The binder covers a patch of helices and loops on its target, a bacterial DUF1819 family protein. The patch mixes charged and nonpolar side chains with stretches of accessible backbone, and the binder is a helical minibinder of 66 residues. All structures and binding outcomes described here are computed predictions, not measurements.

Target sequence: MDKQFSTIGYGLLLEETLMLLDAALESNDAQAVRDSCIQRWPQKSESNKEKLWQHMKYRFLEIENNSIKNTSFLKMFRKIRSNDEAVQDLVFFQLCITTPILFETLSLLVTDSFLNTGEAVFSRYHLDQLLERKYERMPQSTRDRVRSILVKAGRLKLSKSNYSVTTYCPTEAVLGYALYHDASKNGWRAPSTATVINEGTIAPIFMCNRALLIAGVNKLATKGHCEYHRHGSTDQVQLIHQSLEEYVDAWR

Starting binder: SWEEFQQAFEEYLKENADIDADDVDAIRAYLALSQEEFEAHLDDLMESSNDNLFLLGVNYVEYFGQ

Co-folded model of the target and the binder:
Amino acid sequence: MDKQFSTIGYGLLLEETLMLLDAALESNDAQAVRDSCIQRWPQKSESNKEKLWQHMKYRFLEIENNSIKNTSFLKMFRKIRSNDEAVQDLVFFQLCITTPILFETLSLLVTDSFLNTGEAVFSRYHLDQLLERKYERMPQSTRDRVRSILVKAGRLKLSKSNYSVTTYCPTEAVLGYALYHDASKNGWRAPSTATVINEGTIAPIFMCNRALLIAGVNKLATKGHCEYHRHGSTDQVQLIHQSLEEYVDAWR
Amino acid sequence: SWEEFQQAFEEYLKENADIDADDVDAIRAYLALSQEEFEAHLDDLMESSNDNLFLLGVNYVEYFGQ
């Protein structure tokens, strides 16, 4: 099995992920967090749980010398922990950032027609052909796992043998998180919404079209996290914070 | 066919070494049922918090159009 597919083999594991992240909020000692997870996770094999720990720390943690770094991700998780919808959006965003096959699958699904129409219906066969074209050697088990993760995460809806996707705008907190993540990565200070859609991660990860993005940006602007300016047929999202960490620190 | 689905999912189990042994045992118990008996459990599979049981349910719905 190609190593690039290994992070997908365990599934979404939302409940196990929350146990991990809650433990990481209480301790920066990686061994203590690991021991808590292995005690609480429902799997029976300790060998399997140790492999699960390796995947989970890769997905969500940065560890140096047994110390868990207080990353922007963990800071944001602490601030939004009481909002289940925001937590699900944040965890899914992070999963896609650390799991290229999920991000690439979503990117293939966000074709020009979907972004313009707001919904697409397709068969498993169509999705398999898209993935096989990109990943000739992808195992069937990996393709099956990708679809099940996206259904469990709510990014795909399965009805009979057909999948559908609808547009979604992430919660306000996570929209801003993703915007500033992309801004830091791309060097943006005042991108147009077209740039954010076409060059960023928000559109594929959340199936977020430009209209929904503009609505979410206006909500962020109301709270002072950016400014939205319209200039005829173009626009500009002026970023107020200088980094993702500054955005997260300012989030209320 | 049900027999083809059973064989395909058994190949999935062999290919995916990360599935917990107890979940493999549970999946095989479901696959040992008749198709009619399996369908009686489908709602439970589709509502399961266990991602491996959920995967089994998703594959069934996908294959048979439930």

At the outset, the binder's fourth helix lies along the target helix carrying Asp144, Arg145, Ser148 and Lys152, while its first helix meets the target around Ser141. Every swap is made in the binder, and each mutant is built on and compared with the working design, the best so far.

## Mutant 1: Phe54→Arg

With Phe54→Arg, the predicted affinity for the target falls sharply. Phe54, in the binder's fourth helix, rests against target Val151 and Lys152. The mutant cannot be placed reliably on the target, so its contacts are unknown, but a positive charge probably suits neither the nonpolar valine nor the positive lysine. Phe54 stays.

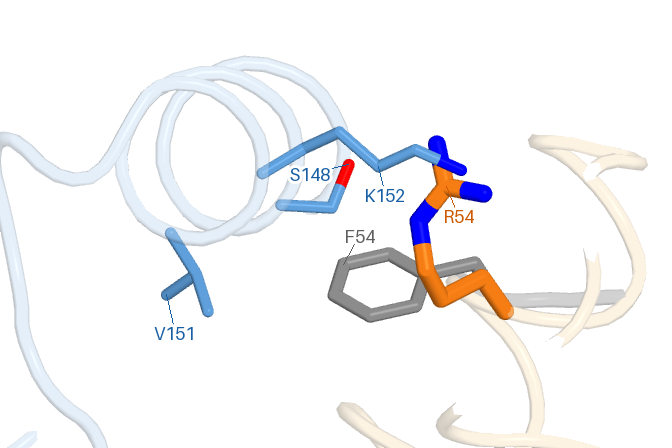
Phe54→Arg, overlaid on the earlier design's pose, with the old side chain gray, the new one orange, and target Ser148, Val151 and Lys152 blue. These views use one predicted model apiece and draw its polar contacts as dashes; the description keeps to bonds found in a majority of the models.

## Mutant 2: Phe9→Arg

The next swap is Phe9→Arg, and the result is predicted to be a tighter binder than the working design. Phe9, in the first helix, has no lasting contact with the target, whereas arginine forms a salt bridge with target Asp144. This new charge pair plausibly outweighs the packing lost at target Pro139 and Arg145. Arg9 is carried forward.

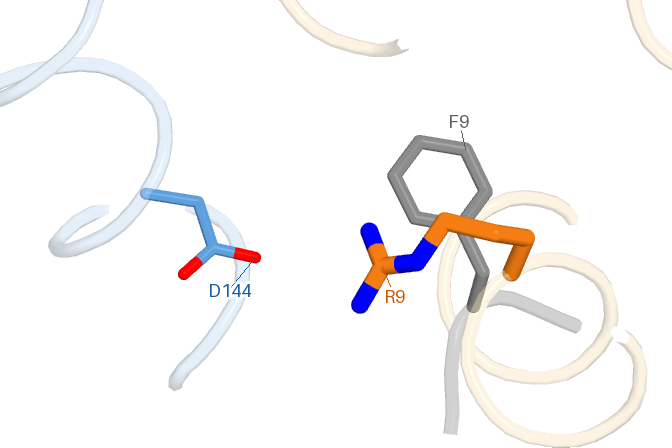
Phe9→Arg beside target Asp144.

## Mutant 3: Asp18→Leu/Phe54→Asn

Consider Asp18→Leu/Phe54→Asn. Relative to the working design, the computed affinity is lowered. In a binder loop, Leu18 lies against target Tyr10 as the aspartate did. Asn54, however, only grazes target Ser148 and Lys152 and leaves Val151, while binder Val58 loses target Leu158. Reduced packing is a likely cause, though the effects of the two swaps cannot be separated. Neither is kept.

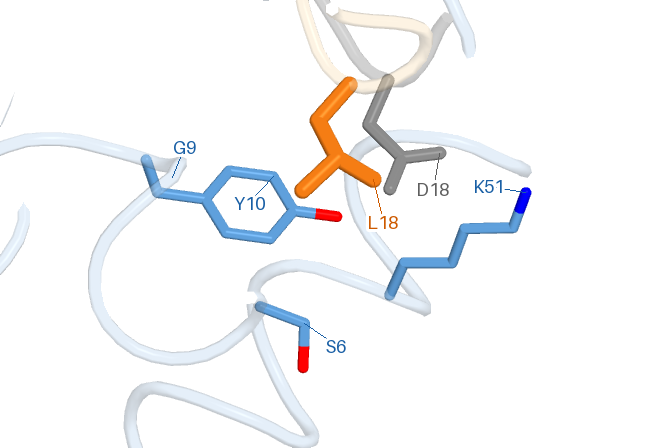
Asp18→Leu with target Ser6, Gly9, Tyr10 and Lys51.

## Mutant 4: Asp25→Glu/Ser49→Lys

If Asp25→Glu/Ser49→Lys goes ahead, the working design is expected to be outperformed. Position 25, in the second helix, has no stable target contact before or after. In the loop, Lys49 keeps serine's backbone hydrogen bond to target Lys152 and adds packing and a salt bridge with target Glu15. That pairing may help, but neither swap is tested alone. Both join the working design.

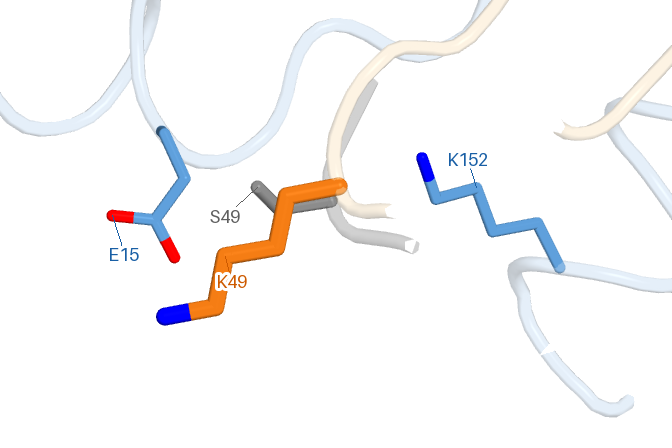
Ser49→Lys with target Glu15 and Lys152.

## Mutant 5: Asn52→Glu

Following Asn52→Glu, the binder is predicted to bind less tightly. At this fourth-helix position, a hydrogen bond to target Arg145 becomes a salt bridge. Elsewhere, new hydrogen bonds appear, but binder Lys49 loses its backbone bond to target Lys152, and binder Glu15 its packing against target Ser141. An attractive charge pair apparently need not repay the shifts around it. Asn52 stays.

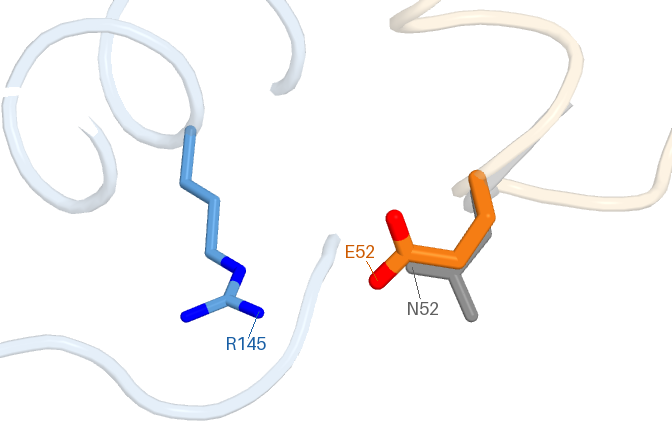
Asn52→Glu beside target Arg145.

## Mutant 6: Asp51→Gln

With Asp51→Gln, the modelled affinity falls. Asp51, in the fourth helix, sits against target Gly11 and Leu13, hydrogen-bonds to the Leu13 backbone and pairs with target Lys152, although the like-charged target Glu16 is close. Glutamine bonds to the Gly11 backbone instead and contacts target Tyr10, Leu13 and Arg145. Losing the salt bridge seems to cost more than relieving the repulsion gains, and the swap is dropped.

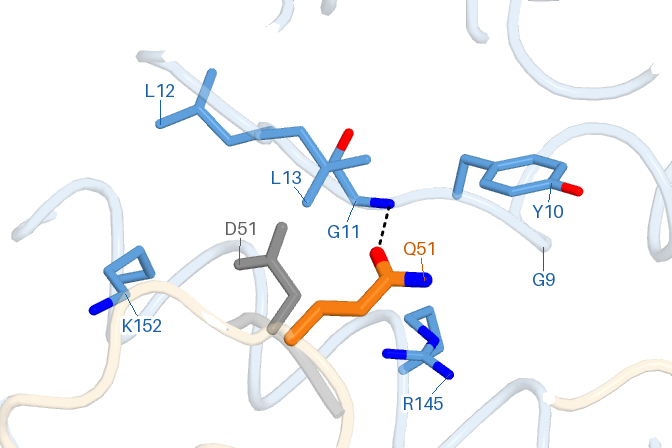
Asp51→Gln with target Gly9 through Leu13, Arg145 and Lys152.

## Mutant 7: Asp51→Ile/Gln66→Ser

Under evaluation here is Asp51→Ile/Gln66→Ser, and the result is a far looser binder in the prediction. No dependable arrangement of the complex emerges. Isoleucine cannot supply aspartate's side-chain hydrogen bond or salt bridge, while the binder's terminal Gln66 only brushes target Lys160 beforehand. The change at position 51 could explain the drop, but the pair does not isolate it. Both swaps are discarded.

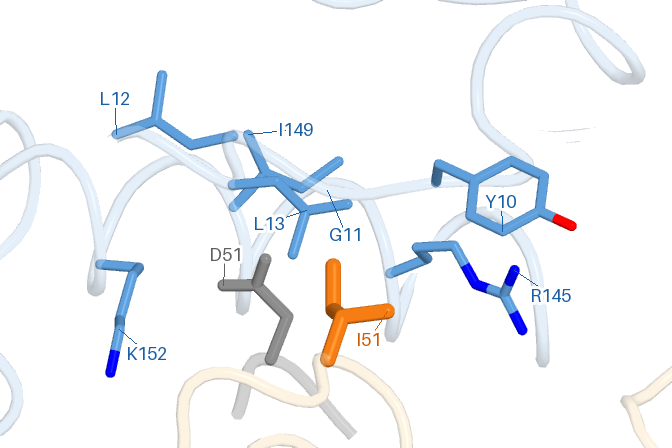
Asp51→Ile with target Tyr10 through Leu13, Arg145, Ile149 and Lys152.

## Mutant 8: Phe54→Ser

Consider Phe54→Ser. Predicted affinity is greatly lowered relative to the working design, where the ring covers target Ser148, Val151 and Lys152. The mutant's position on the target is too uncertain to read contacts from. Since small serine and long arginine both fare badly, the site probably needs a broad nonpolar face. Phe54 is retained.

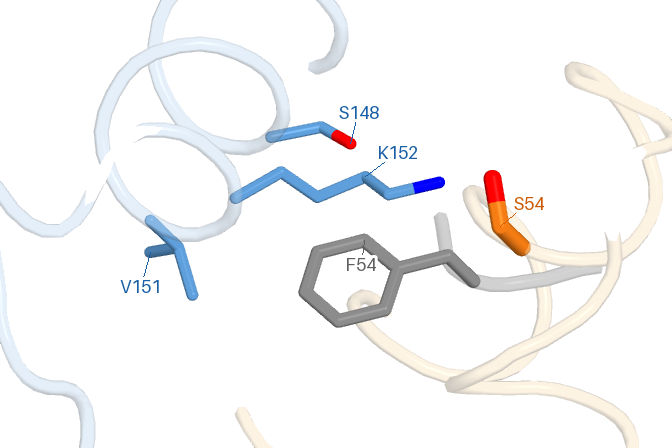
Phe54→Ser with target Ser148, Val151 and Lys152.

## Mutant 9: Val58→Glu

If Val58→Glu is made, the working design remains by far the better predicted binder. Val58, in the fourth helix, leans on target Leu158. Glutamate keeps that contact, reaches target Val151 and hydrogen-bonds to target Ser148. Although it touches more of the target, it likely pays heavily for shedding water to bring a charge among nonpolar side chains. Val58 stays.

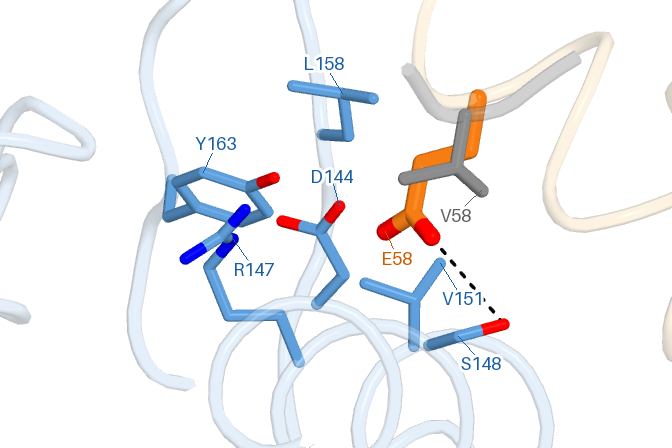
Val58→Glu with target Asp144, Arg147, Ser148, Val151, Leu158 and Tyr163.

## Mutant 10: Asn59→Met

Following Asn59→Met, the binder is expected to bind much more tightly. Asn59, in the fourth helix, scarcely reaches target Asp144, whereas the longer, flexible methionine settles against it. Binder Tyr12 also gains packing there, and binder Leu55 against target Arg145. Binder Glu62 pairs with target Arg124 and no longer sits near the like-charged Asp144.

A better fit across this region may explain the gain, which comes even though binder Lys49 loses its salt bridge and Phe54 its contact with target Ser148. Met59 enters the working design.

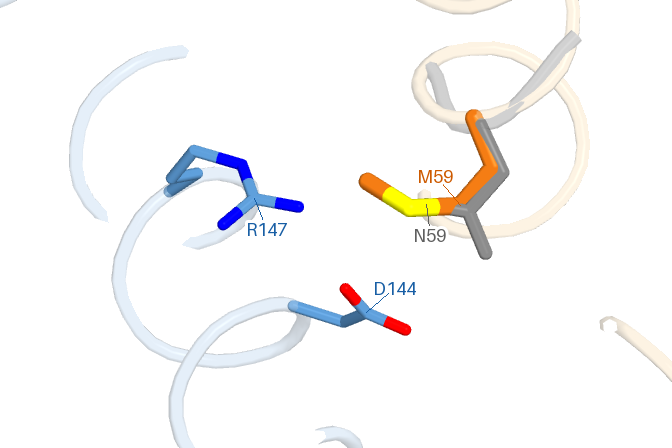
Asn59→Met with target Asp144 and Arg147.

## Mutant 11: Asp51→Met

With Asp51→Met, the computed affinity falls steeply. Methionine nestles against target Leu13, Ser148, Ile149 and Lys152, but gives up the hydrogen bond to the Leu13 backbone and the salt bridge to Lys152. Together with the glutamine and isoleucine mutants, this suggests that packing cannot substitute for a short acidic side chain here. Asp51 stays.

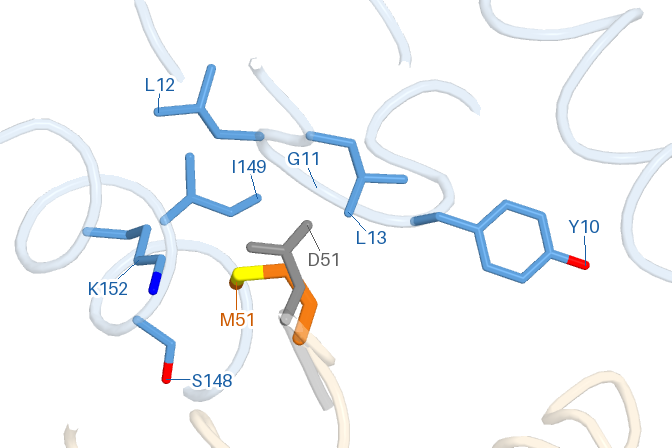
Asp51→Met with target Tyr10 through Leu13, Ser148, Ile149 and Lys152.

## Mutant 12: Gly65→Asp

Here the swap is Gly65→Asp, and the mutant is modelled as a looser binder than the working design. Gly65, in the binder's terminal loop, hydrogen-bonds through its backbone to target Ser161. Aspartate exchanges this for contact with target Lys160. Glycine's flexibility may be what lets the backbone reach its partner, and it is kept.

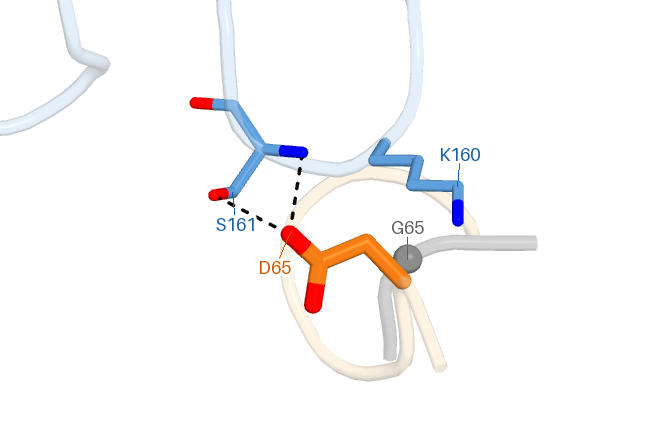
Gly65→Asp with target Lys160 and Ser161.

## Mutant 13: Leu55→His

Consider Leu55→His. Against the working design, predicted affinity is lowered. Leu55, in the fourth helix, lies across target Asp144, Arg145 and Ser148. Histidine keeps these partners and adds a hydrogen bond to Ser148, while binder Tyr12 loses its packing against Asp144. With further contacts gained elsewhere, the interface does not clearly explain the decline. Leu55 stays.

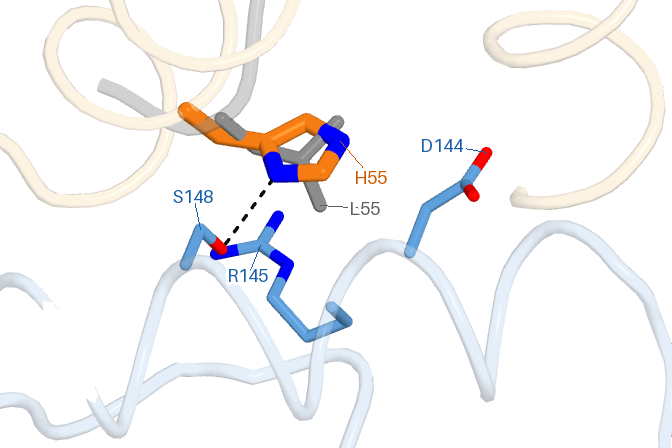
Leu55→His with target Asp144, Arg145 and Ser148.

## Mutant 14: Arg9→Lys

If Arg9→Lys goes ahead, the working design is predicted to be much the stronger binder. Lysine preserves the charge but loses the salt bridge to target Asp144 and finds no other steady partner. Binder Tyr12 also stops packing against Asp144, and binder Glu15 loses its hydrogen bonds to target Ser141. Arginine's longer reach and forked tip probably matter here, and Arg9 is kept.

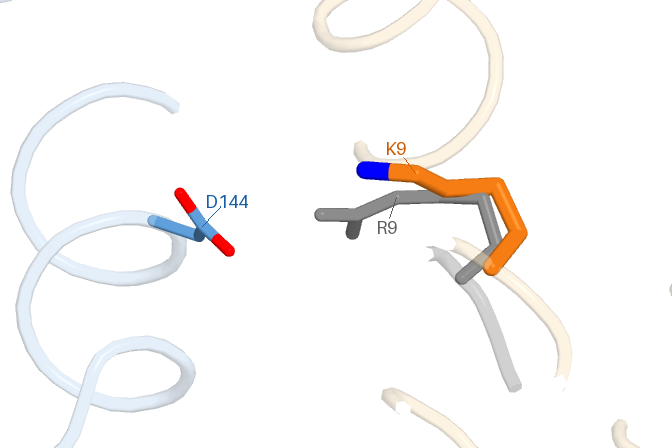
Arg9→Lys beside target Asp144.

## Mutant 15: Glu15→Asp/Glu62→Met

Following Glu15→Asp/Glu62→Met, the binder is expected to bind far less tightly. Binder Glu15, in the first helix, hydrogen-bonds to the side chain and backbone of target Ser141, which the shorter aspartate hardly reaches. In the fourth helix, Met62 still rests on target Arg124 and Tyr163, but lacks glutamate's salt bridges to target Arg124 and Arg147 and its hydrogen bonds to Ser161 and Tyr163. Either loss could be responsible, and neither swap is kept.

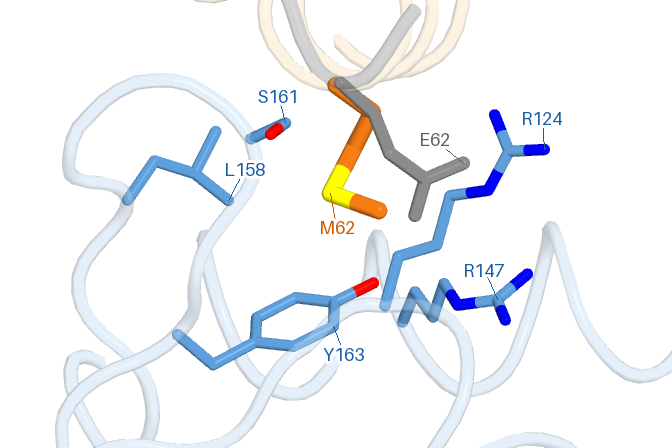
Glu62→Met with target Arg124, Arg147, Leu158, Ser161 and Tyr163.

## Mutant 16: Glu15→Met/Phe54→Tyr

With Glu15→Met/Phe54→Tyr, the predicted affinity falls. Met15 only skims target Ser141, without glutamate's hydrogen bonds. Tyr54 stays against target Lys152 and bonds to its backbone, but leaves target Val151. The new bond apparently fails to offset the losses, though each swap's share is unknown. The working design is unchanged.

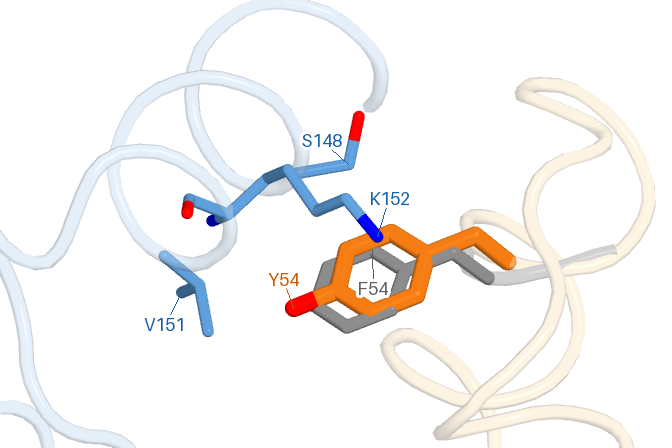
Phe54→Tyr with target Ser148, Val151 and Lys152.

## What the target wants

The best design overall carries Phe9→Arg/Asp25→Glu/Ser49→Lys/Asn59→Met. It is predicted to bind far better than the start, with a confidently modelled interface.

Final binder: SWEEFQQAREEYLKENADIDADDVEAIRAYLALSQEEFEAHLDDLMESKNDNLFLLGVMYVEYFGQ

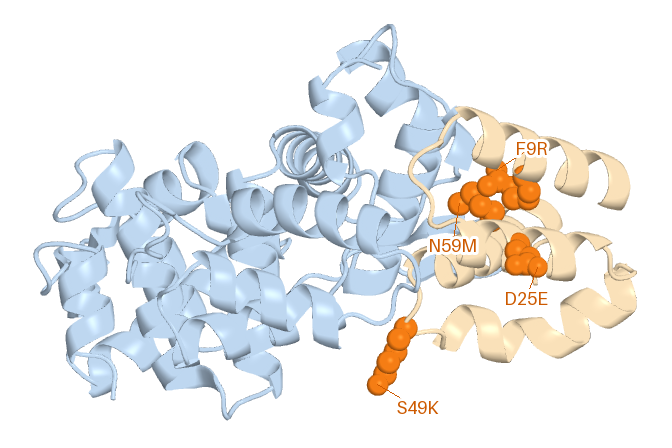
The whole final complex, with the target pale blue, the binder pale orange, and side chains that differ from the start as orange spheres.

The predictions favor a binder whose fourth helix presents nonpolar side chains: Phe54 against target Val151 and Lys152, Leu55 across target Asp144, Arg145 and Ser148, Met59 against Asp144, and Val61 against target Leu158. Around these, they favor polar groups of suitable length and charge. Binder Arg9 pairs with target Asp144, binder Glu15 bonds to target Ser141, binder Asp51 links target Lys152 and the Leu13 backbone, and binder Glu62 meets target Arg124 and Arg147. The evidence for Glu15 and Glu62, as for Glu25 and Lys49, comes only from paired swaps.

The predictions disfavor charged or small polar residues at binder position 54, a neutral replacement at 51, glutamate at 52 or 58, histidine at 55, lysine for arginine at 9, and aspartate for glycine at 65. On this surface, added contacts tend not to improve predicted binding when they bring a charge among nonpolar groups or displace existing hydrogen bonds and salt bridges.